The target is a bacterial RNA-binding protein: MMEVYINDDFIKLQQVLKLARLVDEGSQAKFVINEGLVKLNGNICTQRGKKVVPGDKVYYDGNTVTVLKK

The starting nanobody, numbered sequentially along its chain, is: QLQLVESGGGLVQPGGSLRLSCEASGFTLSRNLIGWYRQAPGKQRELVAYITTGGNITYADSVKGRFTISRDNAKNTVYLQMNSLRPEDTAIYYCAKIEISRGSNNRIYWGKGTPVTVSS

Modelled complex:
Amino acid sequence: MMEVYINDDFIKLQQVLKLARLVDEGSQAKFVINEGLVKLNGNICTQRGKKVVPGDKVYYDGNTVTVLKK
Amino acid sequence: QLQLVESGGGLVQPGGSLRLSCEASGFTLSRNLIGWYRQAPGKQRELVAYITTGGNITYADSVKGRFTISRDNAKNTVYLQMNSLRPEDTAIYYCAKIEISRGSNNRIYWGKGTPVTVSS
Repeated sequence: MMEVYINDDFIKLQQVLKLARLVDEGSQAKFVINEGLVKLNGNICTQRGKKVVPGDKVYYDGNTVTVLKK
Repeated sequence: QLQLVESGGGLVQPGGSLRLSCEASGFTLSRNLIGWYRQAPGKQRELVAYITTGGNITYADSVKGRFTISRDNAKNTVYLQMNSLRPEDTAIYYCAKIEISRGSNNRIYWGKGTPVTVSS
């Protein structure tokens, strides 16, 4: 179980993957999201700019990331 | 030499079932991220299901509960069992090896595709 804390009301899906260190760079984030390998709240999401809010769960490659507010 | 060969497509009535197979050669299928994609006429290719090296499985929302991905390591083959088929499942189905690497070396190796038509 991984957690990412944000100060803002949301964070973009691609940034969740980078902050959780599940991808090395933006091009990897774009690739895995566009190809449908990432789930947001149990559903495949292909929008790398999708707004992710506190309480949301992002799943990729056997890892679940819970986004939380500081 | 890396190859992915799909089979098992065909014409089927709504509510029917098909089992697609993808035989891999030139690499060990169970040590790779393998997916099934489909492309309907006039649409972009979309993920249907994938299985990771660790055995974690993901399905597209539109097929969850109806399709099952599995693999047979002895045969170096991945399967897609498709139940309760609908006309909107009509597409060419592709097996894919999904390669995610450091740097910009991400790529997908595609099979030739096997057509599936769901029609009365």

All structures and effects on binding here are computed predictions, not measurements.

Should the binder mutations Tyr50Asn + Ser101Thr be avoided?

Yes, predicted binding drops below that of the starting design, which remains the running best. CDR2 loses an aromatic ring and CDR3 gains a methyl group. Neither design is placed reliably on the target, so contacts cannot explain the drop.

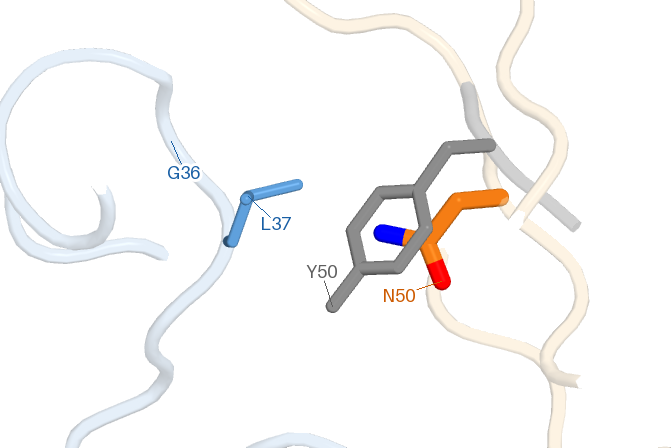
Tyr50Asn, with the old side chain in gray, the new one in orange and target Gly36 and Leu37 in blue. The close-ups each come from a single predicted structure, whose polar contacts are dashed; the description keeps to bonds found in a majority of the models.

True or false: relative to the running best, Tyr50Gly + Asn56Arg + Tyr59Trp would favor binding.

False; it is predicted to disfavor binding. These CDR2 mutations remove one ring, add a positive charge and enlarge another ring. The binder's position is still uncertain, and no single change can be blamed.

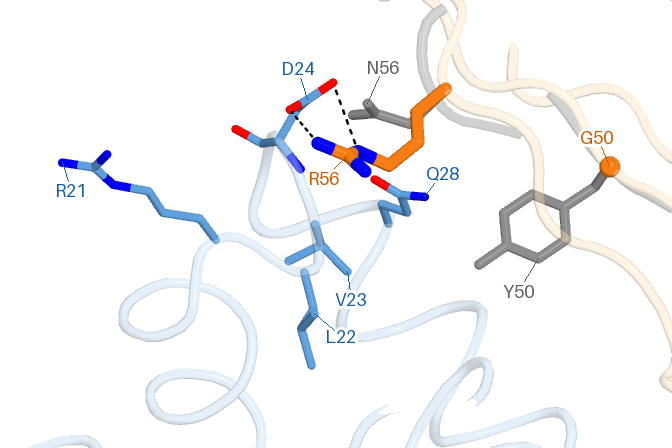
Asn56Arg and Tyr50Gly with target Arg21, Asp24 and Gln28, the old binder overlaid on the new pose.

Would Thr58Leu + Ser101Thr strengthen how the binder grips the target?

No, predicted binding stays roughly where it was, and the pair is not kept. A definite arrangement does appear: binder Leu58 rests against target Leu37, Lys39 and Ile44, while binder Thr101 makes a backbone hydrogen bond to target Gln28. Plausible contacts alone do not guarantee a gain.

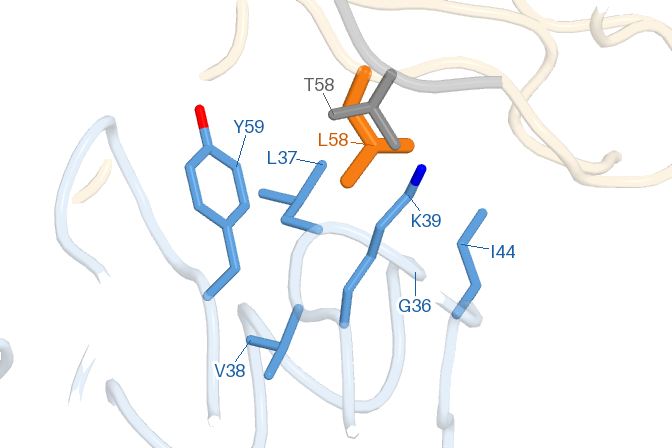
Thr58Leu with target residues including Leu37, Lys39 and Ile44.

Asn56Arg + Ser101Thr + Asn106Thr would impair recognition of the target. True?

True, recognition is expected to suffer. CDR2 gains a long, positive side chain and CDR3 gains branched ones, but the complex is too uncertain to show which matters.

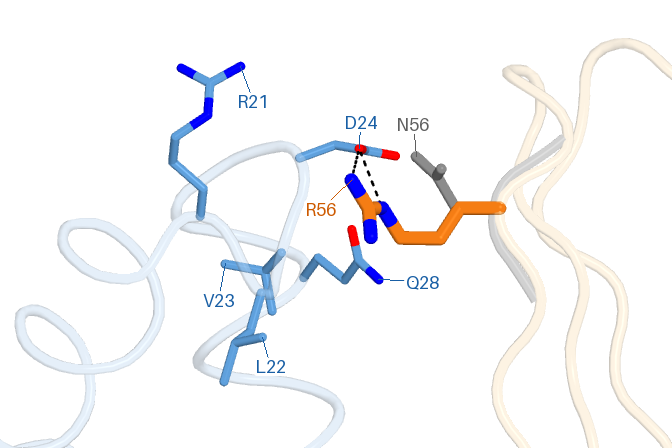
Asn56Arg with target Arg21, Asp24 and Gln28, the old binder overlaid on the new pose.

What is the binding consequence of Tyr50Asn + Ile108Val?

Reduced binding is predicted. Both side chains shrink, which might remove useful nonpolar surface, though there are no dependable contacts to confirm it.

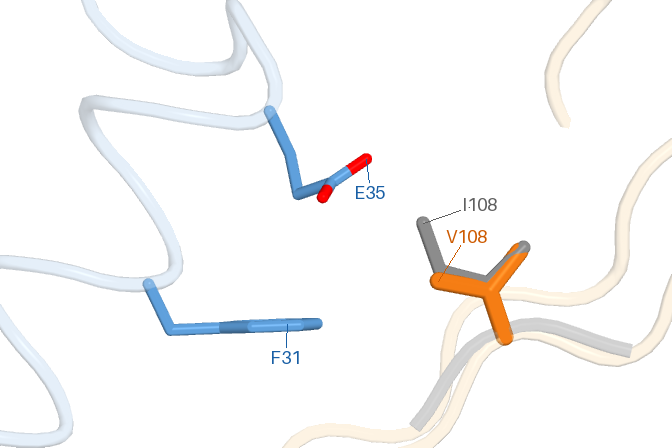
Ile108Val with target Phe31 and Glu35.

Should Asn56Phe + Arg107Ile + Ile108Leu be avoided?

Yes, modelled binding drops. An amide and a positive charge give way to hydrophobic groups, and binder position 108 changes its branching. The greasier loops still find no clear place on the target.

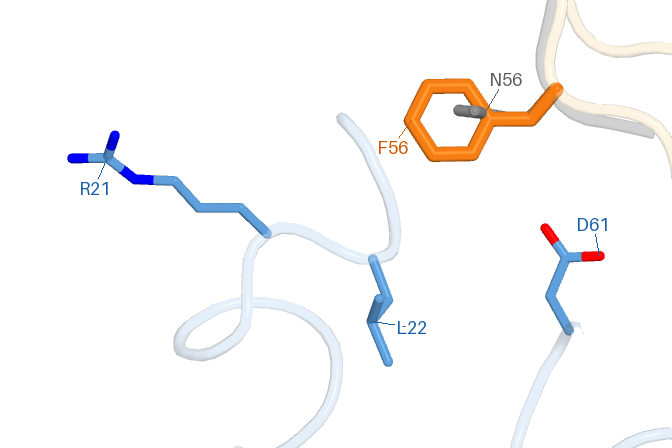
Asn56Phe with target Arg21, Leu22 and Asp61, the old binder overlaid on the new pose.

True or false: Tyr50Leu + Ser101Thr + Asn106Tyr would favor binding.

False; the prediction is weaker binding. CDR2 gives up an aromatic ring while CDR3 acquires one. With the binder's placement unresolved, the cause stays open.

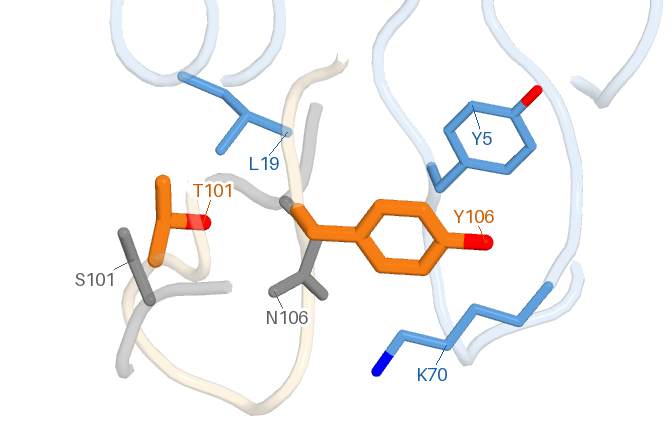
Asn106Tyr and Ser101Thr with target Tyr5, Leu19 and Lys70, the old binder overlaid on the new pose.

Would Tyr50Leu + Ile108Ser strengthen the binder's grip?

No, computed binding is about the same, so the starting design remains the running best. This variant does settle on the target, with binder Leu50 making a hydrophobic contact to target Leu37. The binder's small, polar Ser108 only grazes target Phe31 and Glu35.

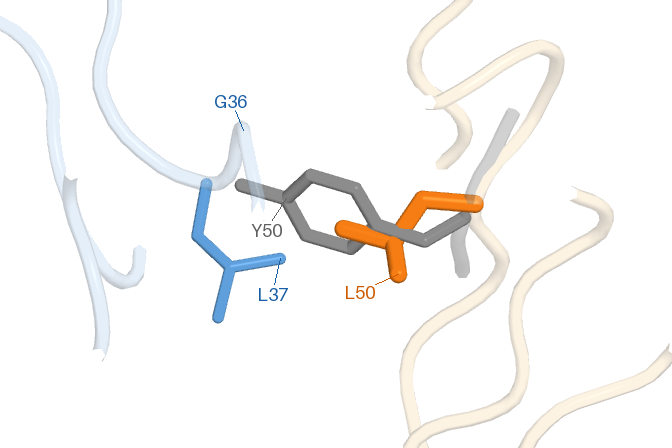
Tyr50Leu with target Gly36 and Leu37.

Ser101Asp + Asn106Asp would impair recognition. True?

True, predicted recognition is impaired. Added negative charge in CDR3 may suit a site bearing target Asp24, Glu25 and Glu35 poorly, but without a trustworthy complex that is conjecture.

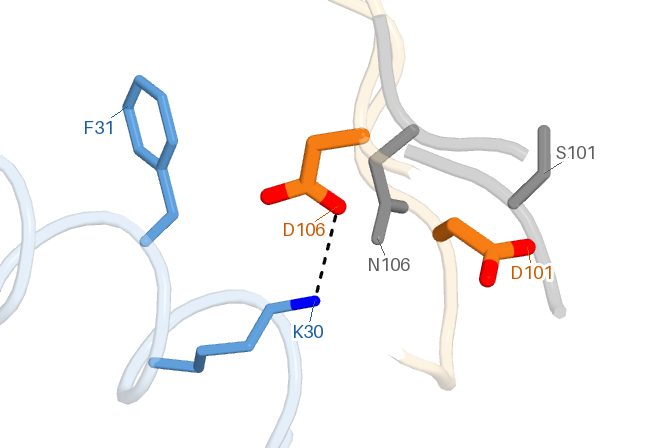
Asn106Asp and Ser101Asp with target Lys30 and Phe31, the old binder overlaid on the new pose.

What is the binding consequence of Thr58Asp + Ile100Val + Ser101Ala?

Greatly enhanced binding is predicted, and this becomes the running best. Where the starting design has no settled position, binder Asp58 in CDR2 now forms a salt bridge with target Lys39. In CDR3, Val100 nestles against Gln28, Phe31 and Val32 on a target helix, and binder Ala101 makes a backbone hydrogen bond to that same Gln28.

Charge pairing in one loop and a compact nonpolar fit in the other plausibly work together, but this round cannot divide the credit.

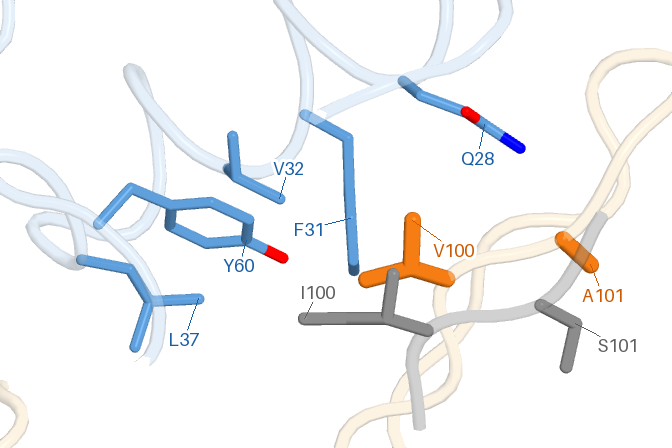
Ile100Val and Ser101Ala with target residues including Gln28, Phe31 and Val32.

Should Thr53Ser + Ala101Ser be avoided?

Yes, predicted binding drops sharply. Binder Thr53 hydrogen-bonds to target Asp61 through both backbone and side chain, whereas Ser53 holds no lasting contact. Binder Ser101 merely brushes target Gln28, losing alanine's backbone bond. Also gone are binder Thr52's packing against target Asp61 and binder Arg102's salt bridge to target Glu25.

Serine keeps threonine's hydroxyl, so the missing methyl may help position CDR2, although the CDR3 mutation could also be responsible.

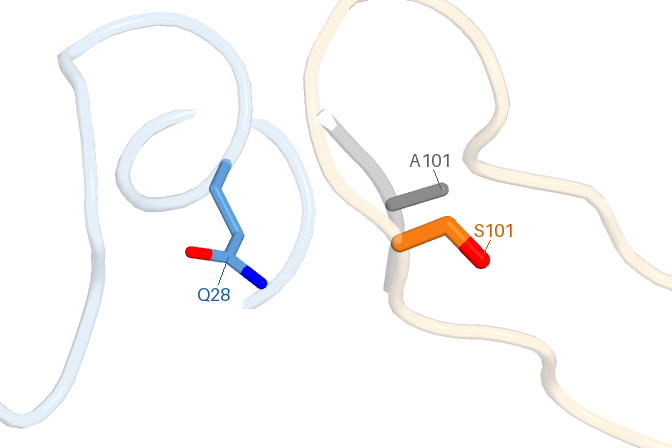
Ala101Ser with target Gln28.

True or false: relative to the running best, Val100Leu + Asn106Ser would favor binding.

False; it is expected to disfavor binding. Binder Leu100 keeps valine's contacts with target Phe31 and Val32 but loses Gln28. Binder Ser106 still meets target Phe31 but lacks asparagine's hydrogen bond to the backbone of target Ser27.

Elsewhere, binder Thr52 and Gly103 gain contacts with target Gly62 and Ser27, respectively. However, binder Leu33 and Leu47 come away from target Leu37, and binder Tyr37 loses its hydrogen bond to target Glu35. This suggests that resizing CDR3 side chains shifts the whole binder.

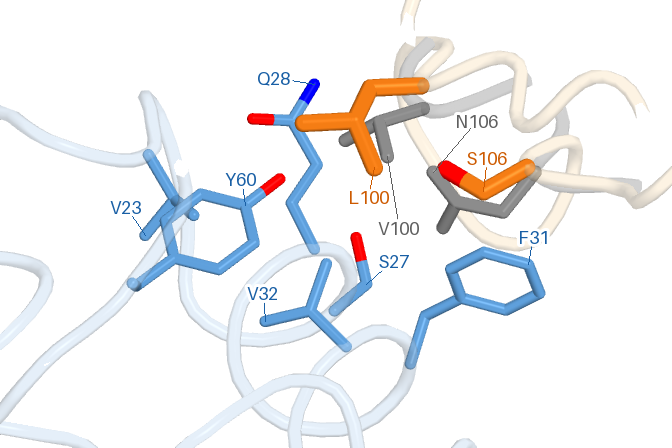
Val100Leu and Asn106Ser with target residues including Ser27, Gln28, Phe31 and Val32.

Would Tyr59Gln + Glu99Val strengthen the binder's grip?

Yes, it strengthens predicted binding, and both mutations join the running best. Binder Tyr59 only skims target Lys39, while Gln59 makes a backbone hydrogen bond to it. Binder position 99 hardly reaches target Phe31 before or after. Removing its negative charge near an acidic site may help, but neither mutation is tested alone.

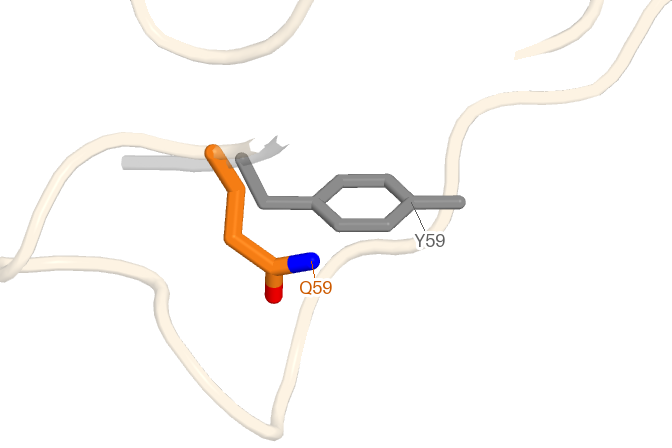
Close-up of Tyr59Gln in the binder.

Asn56Leu + Ile108Val would impair recognition. True?

True, modelled recognition is severely impaired. Binder Asn56 lightly touches target Tyr59 and Gly62, and Leu56 grazes only Gly62. Binder Val108 keeps isoleucine's contact with target Phe31 but loses Glu35. Probably more important, binder Thr52 and Thr53 lose their packing and hydrogen bonds, respectively, with target Asp61.

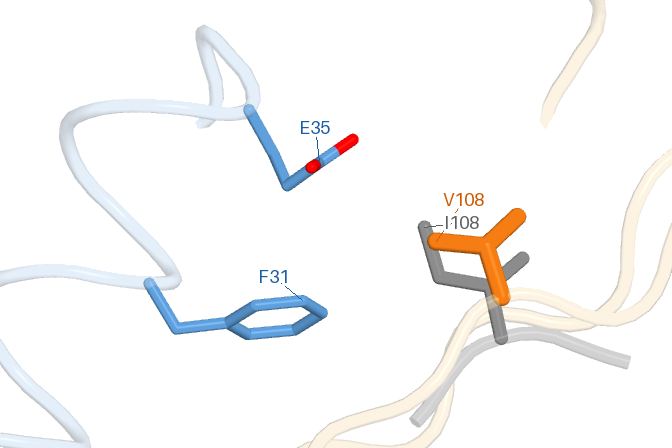
Ile108Val with target Phe31 and Glu35.

What is the binding consequence of Leu29Val + Asn56Leu + Ser104Pro?

Greatly reduced binding is predicted. Position 29 in CDR1 has no stable target contact either way, and binder Pro104 gives up serine's faint contacts with target Glu25 and Ser27. Binder Leu56 brushes target Tyr59, Asp61 and Gly62, while the hold of binder Thr52 and Thr53 on Asp61 is again disrupted.

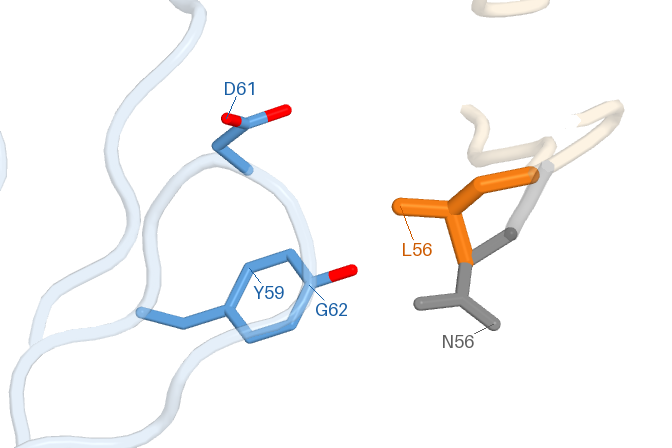
Asn56Leu with target Tyr59, Asp61 and Gly62.

Should Leu29Val + Asn56Leu be avoided?

Yes, computed binding drops steeply even without the proline. Binder Val29 stays off the target, Leu56 just skims target Gly62, and the same interactions with target Asp61 vanish. Suspicion falls on Asn56Leu, which may disturb the shape of CDR2.

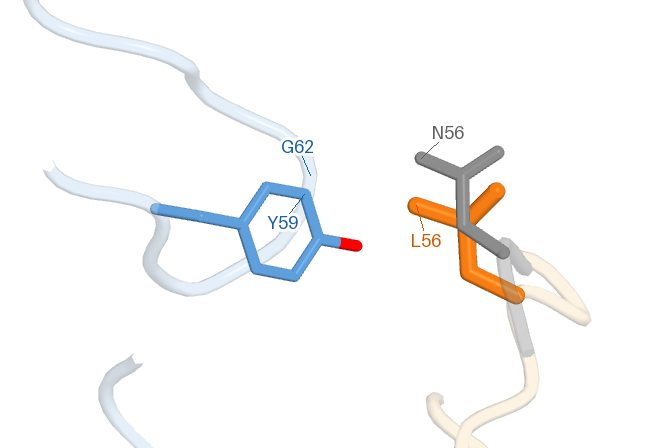
Asn56Leu with target Tyr59 and Gly62.

True or false: Asn56Leu + Gln59Tyr + Ile108Val would favor binding.

False; it is predicted to disfavor binding strongly. Binder Tyr59 retains the backbone bond to target Lys39, so that bond does not require glutamine, and binder Val108 still lies against target Phe31 and Glu35. Once more the losses are at target Asp61. Every variant carrying Asn56Leu shares them, which suggests, without isolating it, that a residue with little direct contact can support its neighbors' grip.

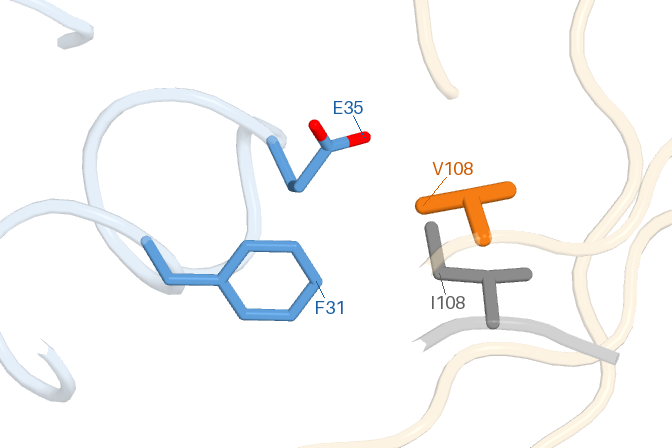
Ile108Val with target Phe31 and Glu35.

Which design is best overall?

It carries Thr58Asp + Tyr59Gln + Glu99Val + Ile100Val + Ser101Ala and is predicted to bind far better than the start, with moderate confidence in its interface.

Its sequence is: QLQLVESGGGLVQPGGSLRLSCEASGFTLSRNLIGWYRQAPGKQRELVAYITTGGNIDQADSVKGRFTISRDNAKNTVYLQMNSLRPEDTAIYYCAKIVVARGSNNRIYWGKGTPVTVSS

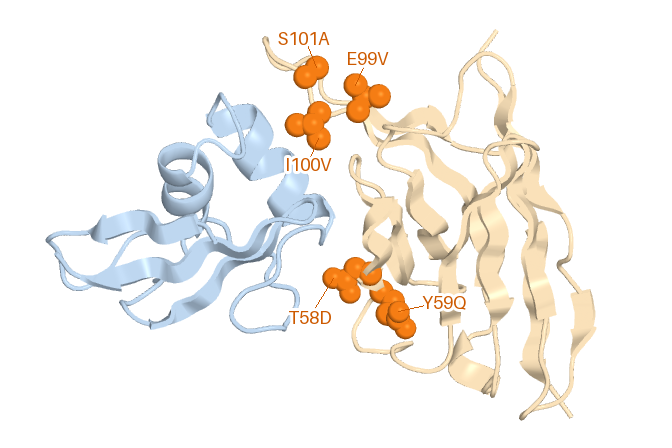
The final complex, with the target in pale blue, the binder in pale orange and side chains that differ from the start as orange spheres.

What does this target want from a binder?

The predictions favor a nonpolar center with polar anchors around it. Binder Leu33, Leu47, Tyr50 and Ile98 cover target Leu37, while binder Ile98, Ile108 and a compact Val100 meet target Phe31. In CDR2, they favor acidic Asp58 and neighboring Gln59 at target Lys39, and threonines at binder positions 52 and 53 against target Asp61. In CDR3, they favor uncharged Val99, small Ala101 at target Gln28, positive Arg102 by target Asp24 and Glu25, and Asn106's amide at the backbone of target Ser27. Framework Tyr37 adds a hydrogen bond to target Glu35.

The predictions argue against leucine at binder position 56, serines at 53 and 101 together, Val100Leu + Asn106Ser, and paired aspartates at 101 and 106. All these preferences come from combined mutations, so each single assignment remains an inference.